Researcher: The target is a DUF2188 domain-containing protein, possibly just one domain of it. The site spans strands, loops and a helical face, and the binder is an antibody Fv.

Target sequence: MDESRYVVRIHPEQGGWWVTRPQWSPLRYLREQGALENAELMAKLHCLTTGQPSGVVLDTADGERVVRRYG

Starting Fv: VH: QVQLQQSGPRLVRPSQTLSLTCAISGDSITSSSARDSWIRQSPSRGLEWLGRTYYYKRWYNDYAVSVKSRITVNPDTSRNQFTLQLNSVTPEDTALYYCARAGDPYYDLGDHALDYWGQGTLVTVSS VL: QSALTQPASVSGSPGQSITISCTGTSSDIGNLFPVNWYQQHPDKAPKVLLYEDDIRPSGVSSRFSGSKSGNTASLTISGLQAEDQADYHCSSLTVEPVMVFGGGTKLTVL

Modelled complex:
């Protein structure tokens, strides 16, 4: 993921799924699928409203995985 | 087991600051699973989420756009409380104010479900 | 204006099923963020009825169910009872504000 891209990150911690993004407070979701769906919506909305390329990255103990790109 | 107890004045004059306190028992204000909010309710606008505070590696605050320029929500870890300060009030700030907590230390209900509510404080803004 | 639209009132008779809708502001984005539902009886604080669209907390009757399709979430109450007469509120995330409530729905049981 390049440094100009707006990245929404997901990681598991303490029995939940945390979604983080630049300039906003972290959000915790109960289920992985909820976190994924919401992160994708956040990234998509950012791309549509600002024109900045965006994406979703899942961070685990095994490393990063790019889930989705927009723009 | 988690309980929220509100306190603060019920009458505030226009242009002054509305201040309310919410005391938490049964869990810590620094619980990383918890989000502590202020909500108000009025006949004309229904329920309005105003803002929240929480601790996750550091303190965070989020505020509703409609009040962002006037609101502060502060934690007090020594007293296990959080406060609402709403500056420059007008009669349109008259409402029933609630504190509420999302996050159950025994059940993980989801980030934004407000599981515990204070008893409510009716605040009147009037000359 | 609320970012979430609910009907102002609904009514039903005991034993019937009713549905309360909660609609976000823009279908162009596709999905509404996760929706929570609250029941509020007169002079009481709201109580969580459903969270994350369709999950019931312990102690909430299975007569309450939820669904979401695109930009609209729905609360369905089956086997309507007199005690269900209350206000019902939906809530969801938005970019700004971070959390928002719908306008609320008054349910009358006739």
């Amino acid at each position: 993921m390049d440094e100009s891209r707006y990245v929404v990150r997901i990681h598991p911690e303490q029995g939940g799924w945390w979604v983080t993004r630049p300039q906003w407070s972290p959000l915790r979701y109960l289920r992985e699928q909820g976190a994924l769906e919401n992160a994708e919506l956040m990234a998509k909305l950012h791309c549509l409203t600002t024109g900045q390329p965006s994406g979703v990255v899942l961070d685990t103990a095994d490393g990063e995985r790019v889930v989705r790109r927009y723009g | 087991q988690v309980q929220l107890q509100q306190s603060g004045p019920r009458l505030v004059r226009p242009s002054q600051t509305l201040s309310l306190t919410c005391a938490i028992s049964g869990d810590s204000i620094t619980s990383s699973s918890a989000r502590d909010s202020w909500i108000r309710q009025s006949p004309s606008r229904g329920l309005e989420w105003l803002g929240r505070t929480y601790y996750y590696k550091r303190w965070y605050n989020d505020y509703a756009v409609s009040v962002k320029s006037r609101i502060t929500v502060n934690p007090d870890t020594s007293r296990n409380q959080f406060t609402l300060q709403l500056n420059s009030v007008t009669p349109e700030d008259t409402a029933l104010y609630y504190c509420a907590r999302a996050g159950d230390p025994y059940y993980d209900l989801g980030d934004h479900a407000l599981d515990y509510w204070g008893q409510g404080t009716l605040v009147t803004v009037s000359s | 204006q609320s970012a979430l639209t609910q009907p102002a009132s609904v009514s039903g008779s005991p034993g019937q099923s009713i549905t309360i809708s909660c609609t976000g502001t823009s279908s162009d984005i596709g999905n509404l963020f996760p929706v929570n539902w609250y029941q509020q009886h007169p002079d009481k604080a709201p109580k969580v009825l459903l969270y994350e669209d369709d999950i019931r907390p312990s102690g909430v009757s299975s007569r309450f169910s939820g669904s979401k399709s695109g930009n609209t979430a729905s609360l369905t109450i089956s086997g309507l009872q007199a005690e269900d007469q209350a206000d019902y509120h939906c809530s969801s995330l938005t970019v700004e504000p971070v959390m928002v409530f719908g306008g609320g729905t008054k349910l009358t049981v006739l």

Modeller: Every structure and every effect on binding here is a computed prediction, not a measurement. Binder residues carry HC or LC, for heavy or light chain, and the rest are the target's. Numbering is sequential along each chain.

Researcher: Is the binder improved by HC R35W/K57R?

Modeller: It appears not; predicted binding is about the same, so the starting design remains the incumbent, our best so far. HC Trp35 rests against Trp18 as the arginine did, and also reaches Arg28. HC Arg57 preserves the salt bridge to Glu13. Both largely repeat existing roles, and new hydrogen bonds elsewhere bring no evident gain.

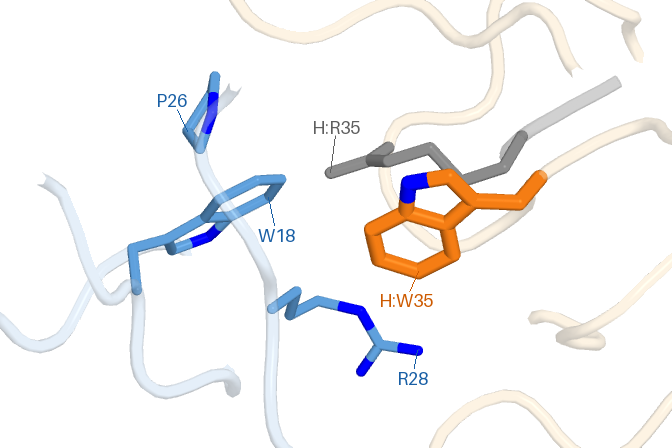
HC R35W near target Trp18, Pro26 and Arg28, with the old side chain gray, the new one orange and target residues blue. Dashes in these pictures mark polar contacts in a single prediction; the text follows the consensus of the predictions, so the two can differ.

Researcher: How does predicted affinity change with HC Y56E/Y60M?

Modeller: It falls. HC Tyr56 hydrogen-bonds to His11 and Glu13 and lies against Trp18 and Pro26, while HC Tyr60 covers Ser25 and Pro26. The variant cannot be placed reliably, so lost aromatic packing and repulsion from Glu13 are only plausible explanations.

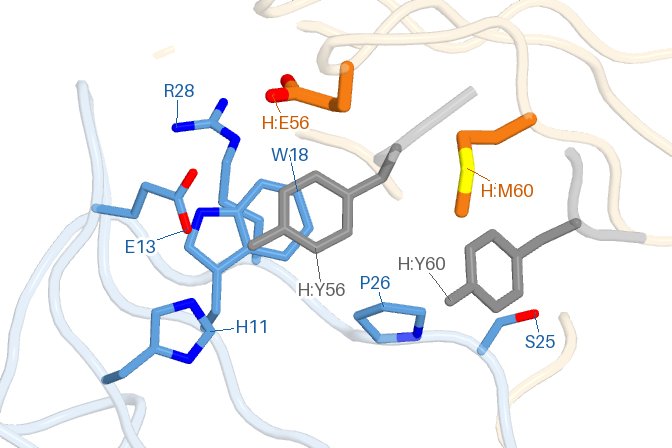
HC Y56E/Y60M with target His11, Glu13, Trp18, Ser25 and Pro26.

Researcher: Would HC Y56K alone hurt binding?

Modeller: Yes, it's predicted to hurt, and the binding geometry becomes uncertain. Lysine could in principle pair with Glu13, but opposite charge apparently cannot replace tyrosine's combination of ring packing and hydrogen bonding.

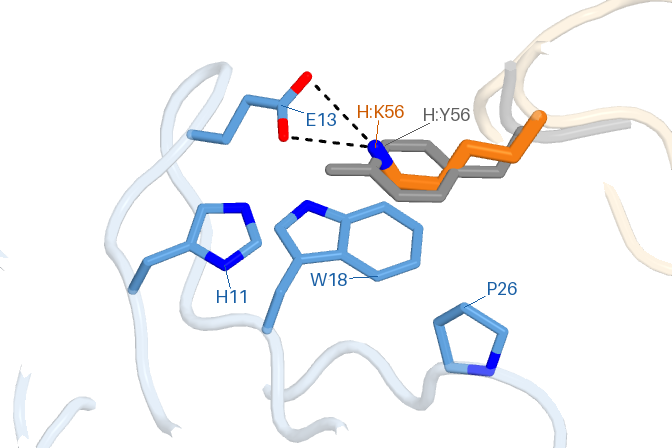
HC Y56K with target His11, Glu13, Trp18 and Pro26.

Researcher: Would binding be better or worse after HC Y54E with LC F33Y?

Modeller: Worse, by prediction, with no dependable placement. In the incumbent, HC Tyr54 touches Ser25 and hydrogen-bonds to the Pro26 backbone. LC Phe33 sits against Asn38, Leu41 and Met42 on the helix. Added polarity may suit either spot poorly, but the effects cannot be separated.

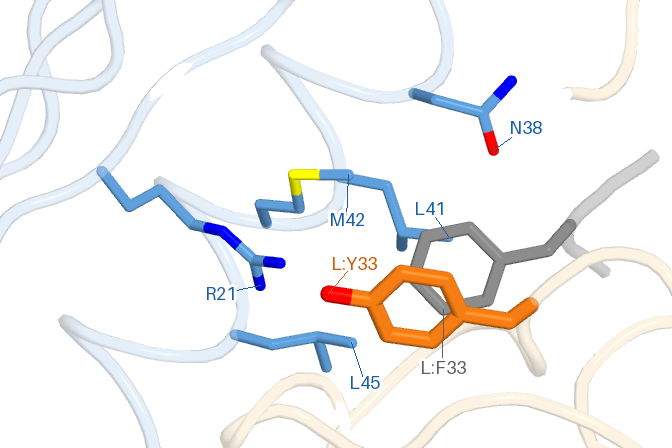
LC F33Y with target Asn38, Leu41 and Met42.

Researcher: Does HC N61Q with LC L32F improve the binder?

Modeller: It appears not; modelled binding worsens. HC Asn61 only grazes Ser25, as LC Leu32 does Leu41. Both replacements are larger, but with no trustworthy structure, those faint contacts don't explain the loss.

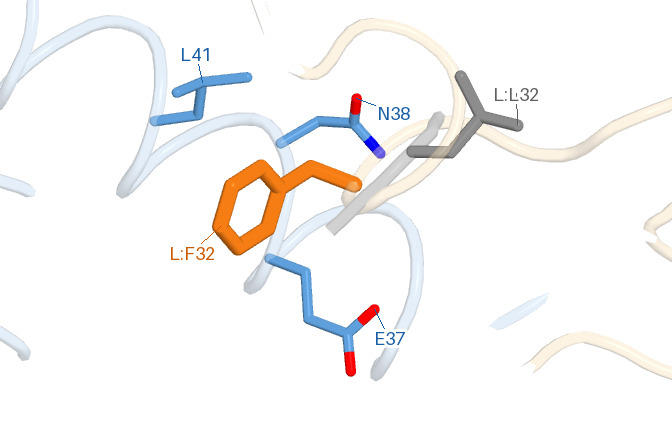
LC L32F with target Glu37, Asn38 and Leu41, the old binder overlaid on the new pose.

Researcher: What happens to predicted affinity with HC Y54L/K57D?

Modeller: It holds steady, and the incumbent stays. HC Leu54 gives up tyrosine's hydrogen bond but nestles against Ser25 and Pro26. HC Asp57 loses the Glu13 salt bridge. Neither polar contact seems essential, although the substitutions could offset each other.

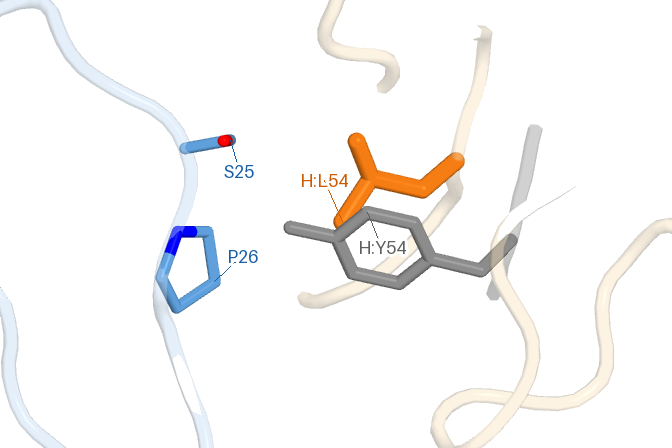
HC Y54L with target Ser25 and Pro26.

Researcher: Would HC Y56M with LC E96L weaken binding?

Modeller: Yes, that is the prediction, and no reliable pose emerges. LC Glu96 originally leans on Trp24, and its replacement's effect isn't isolated. Methionine lacks the ring and hydroxyl that HC Tyr56 presents to His11, Glu13 and Trp18, a likely cost given the earlier trials there.

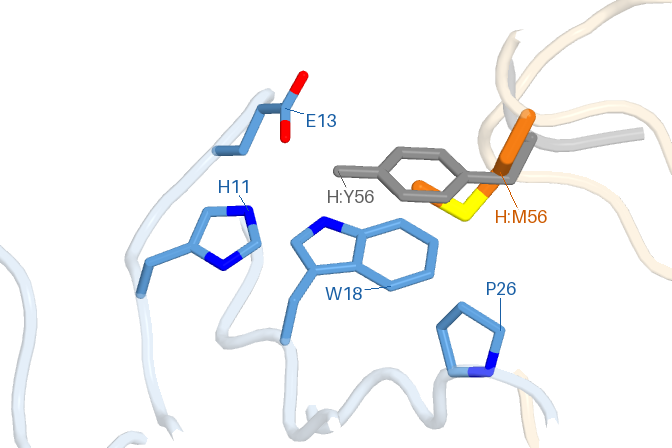
HC Y56M with target His11, Glu13, Trp18 and Pro26.

Researcher: Better or worse after HC H112N with LC P34D/E96S/P97N?

Modeller: Better, as modelled, and all four enter the incumbent. LC Pro97 had no lasting contact, whereas LC Asn97 hydrogen-bonds to Arg21 and Ser25 and fits against Trp24 and Leu27. LC Ser96 keeps the Trp24 contact. LC Asp34 trades proline's packing against Asn38 for a brush with Tyr29, and HC Asn112 loses histidine's faint contacts. The LC Asn97 amide, both a donor and an acceptor, offers a plausible explanation, but this trial cannot assign credit.

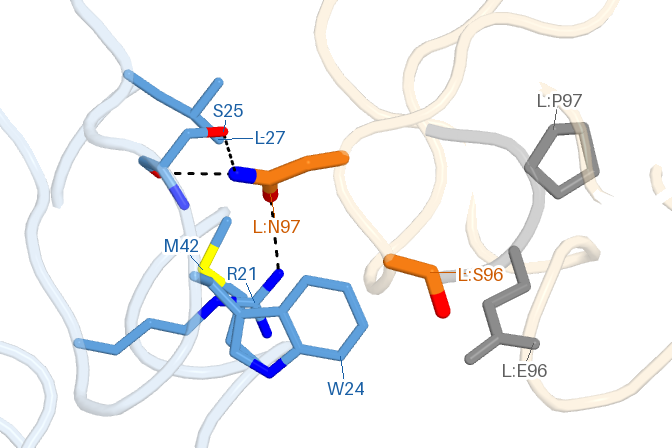
LC E96S/P97N with target Arg21, Trp24, Ser25 and Leu27, the old binder overlaid on the new pose.

Researcher: Is that design improved by HC D104T/D111S?

Modeller: It appears so in the prediction, and both carry forward. Neither residue at HC 104 touches the target consistently. HC Asp111 had a salt bridge and a hydrogen bond to Arg28, while HC Ser111 merely skims Arg28, Tyr29 and Leu30. These contacts don't explain the gain.

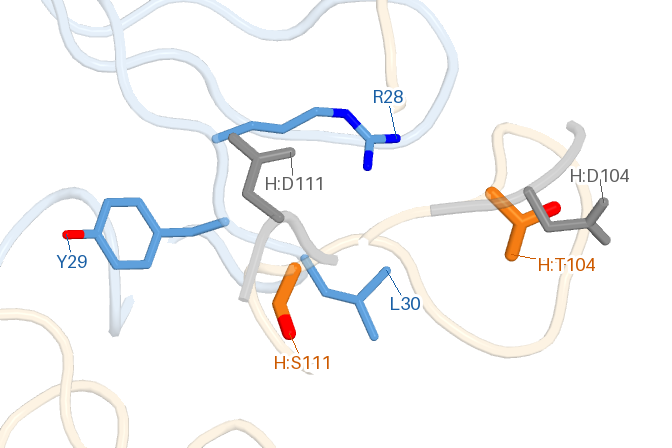
HC D104T/D111S with target Arg28, Tyr29 and Leu30, the old binder overlaid on the new pose.

Researcher: Describe the change in predicted affinity from HC N112E.

Modeller: It falls. In the current incumbent, HC Asn112 hydrogen-bonds to the Arg28 backbone. Glutamate finds no stable contact, and LC Asp34 and LC Glu52 lose their packing against Tyr29. A short, neutral amide probably fits that backbone better than a longer carboxylate.

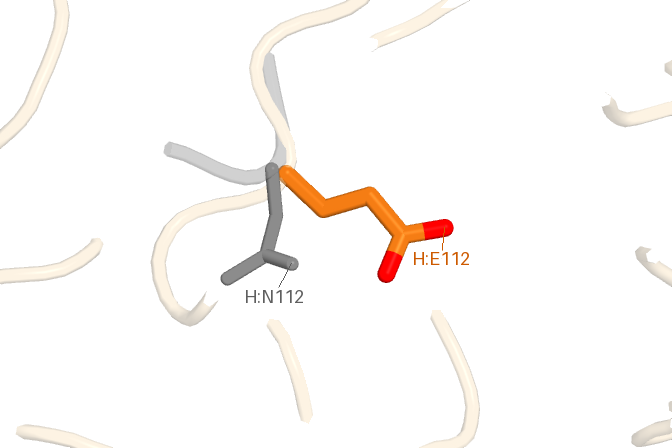
HC N112E, the old binder overlaid on the new pose, with no target residue near enough to draw.

Researcher: Would HC Y54F hurt?

Modeller: No, it's predicted to help, and it joins the incumbent. Removing the hydroxyl sacrifices hydrogen bonds to Ser25 and the Pro26 backbone, but the ring lies against both residues. Nonpolar packing seems to matter more here, consistent with leucine being tolerated earlier.

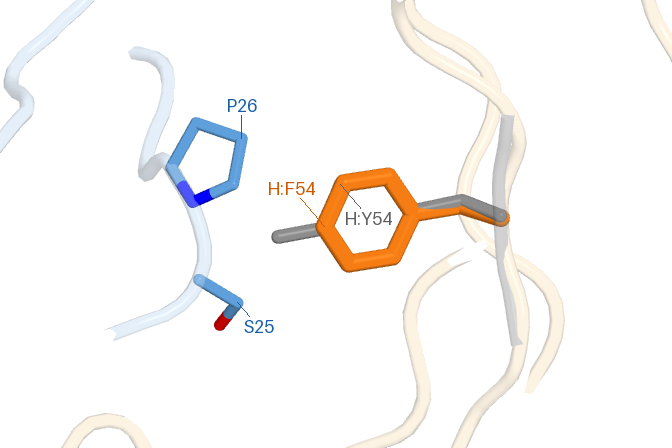
HC Y54F with target Ser25 and Pro26.

Researcher: Would it bind better or worse after LC N97M?

Modeller: Far worse, the prediction says. Methionine touches Arg21, Leu27 and Met42, but loses asparagine's hydrogen bonds to Arg21 and Ser25 and its packing against Trp24. This single substitution suggests that hydrophobic contact cannot replace that polar network.

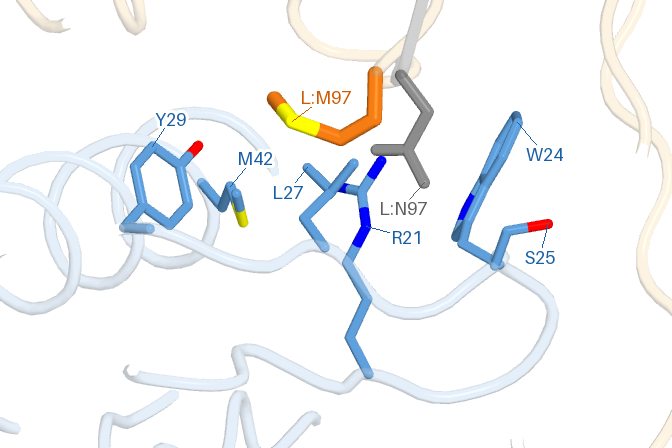
LC N97M with target Arg21, Trp24, Ser25, Leu27 and Met42.

Researcher: Does LC D53V/D54Y improve the binder?

Modeller: It appears so; predicted binding strengthens, and both are kept. LC 53 has no persistent contact before or after. LC Tyr54 replaces a salt bridge to Arg31 with a hydrogen bond and packing, which may suit arginine's broad, flat end. Meanwhile LC Phe33 shifts along the helix to Gly34 and Glu37, and HC Phe54 reaches Trp18. Either substitution could contribute.

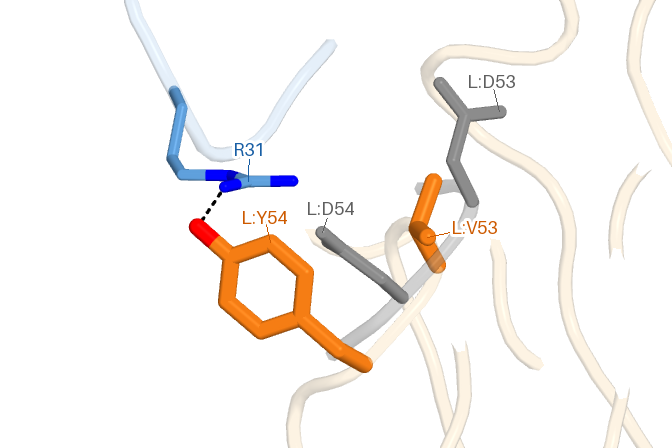
LC D53V/D54Y with target Arg31.

Researcher: How does predicted affinity respond to HC S32N/N61D?

Modeller: It holds steady, so neither is adopted. HC Asn32 keeps serine's hydrogen bond to Gln14 and adds some packing. HC 61 bonds to Ser25 through its own backbone in both designs, which may make that side-chain swap unimportant.

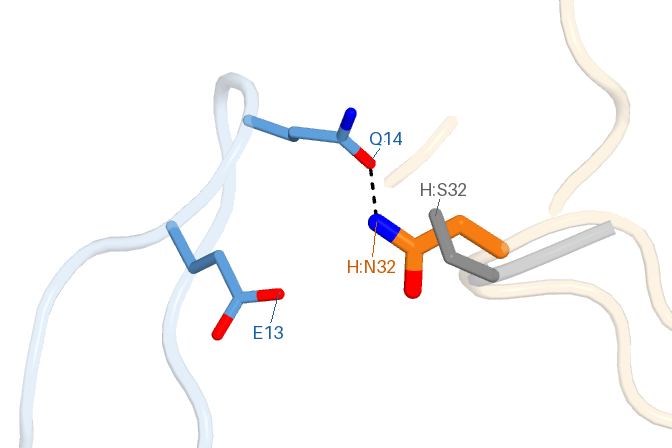
HC S32N with target Glu13 and Gln14.

Researcher: Would HC G110A/N112E hurt binding?

Modeller: Yes, it's predicted to hurt badly. The backbone-to-backbone hydrogen bond between HC Gly110 and Leu30 disappears, as does the bond from HC Asn112 to the Arg28 backbone. HC N112E was already unfavorable alone. Alanine may further disturb a loop shape that glycine permits, though no trial isolates it.

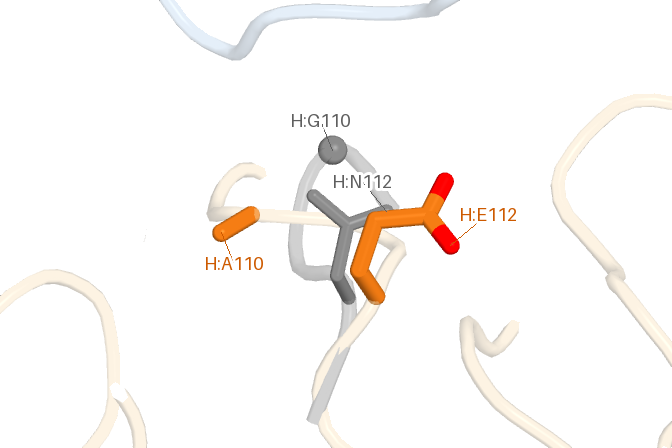
HC G110A/N112E, the old binder overlaid on the new pose, with no target residue near enough to draw.

Researcher: Which design is best overall?

Modeller: The one with HC Y54F/D104T/D111S/H112N and LC P34D/D53V/D54Y/E96S/P97N. It is predicted to bind far better than the start, with a confidently modelled interface.

Its sequence: VH: QVQLQQSGPRLVRPSQTLSLTCAISGDSITSSSARDSWIRQSPSRGLEWLGRTFYYKRWYNDYAVSVKSRITVNPDTSRNQFTLQLNSVTPEDTALYYCARAGTPYYDLGSNALDYWGQGTLVTVSS VL: QSALTQPASVSGSPGQSITISCTGTSSDIGNLFDVNWYQQHPDKAPKVLLYEVYIRPSGVSSRFSGSKSGNTASLTISGLQAEDQADYHCSSLTVSNVMVFGGGTKLTVL

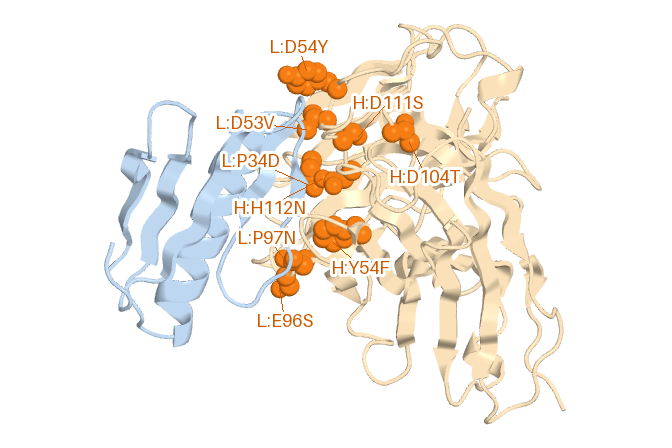
The final complex, with the target pale blue, the binder pale orange and side chains that differ from the start as orange spheres.

Researcher: What does this target want from a binder?

Modeller: The predictions favor aromatic packing around Trp18 and Pro26: phenylalanine at HC 54, and tyrosine at HC 56, which also hydrogen-bonds to His11 and Glu13. They favor short amides at LC 97, facing Arg21 and Ser25, and at HC 112, facing the Arg28 backbone. Glycine at HC 110 beside Leu30 and tyrosine at LC 54 against Arg31 also look useful, though that evidence comes from paired substitutions.

They argue against replacing HC Tyr56 with a charged or flexible side chain, putting methionine at LC 97, or putting glutamate at HC 112. Salt bridges need not be preserved for their own sake, since designs that give them up can fare as well or better.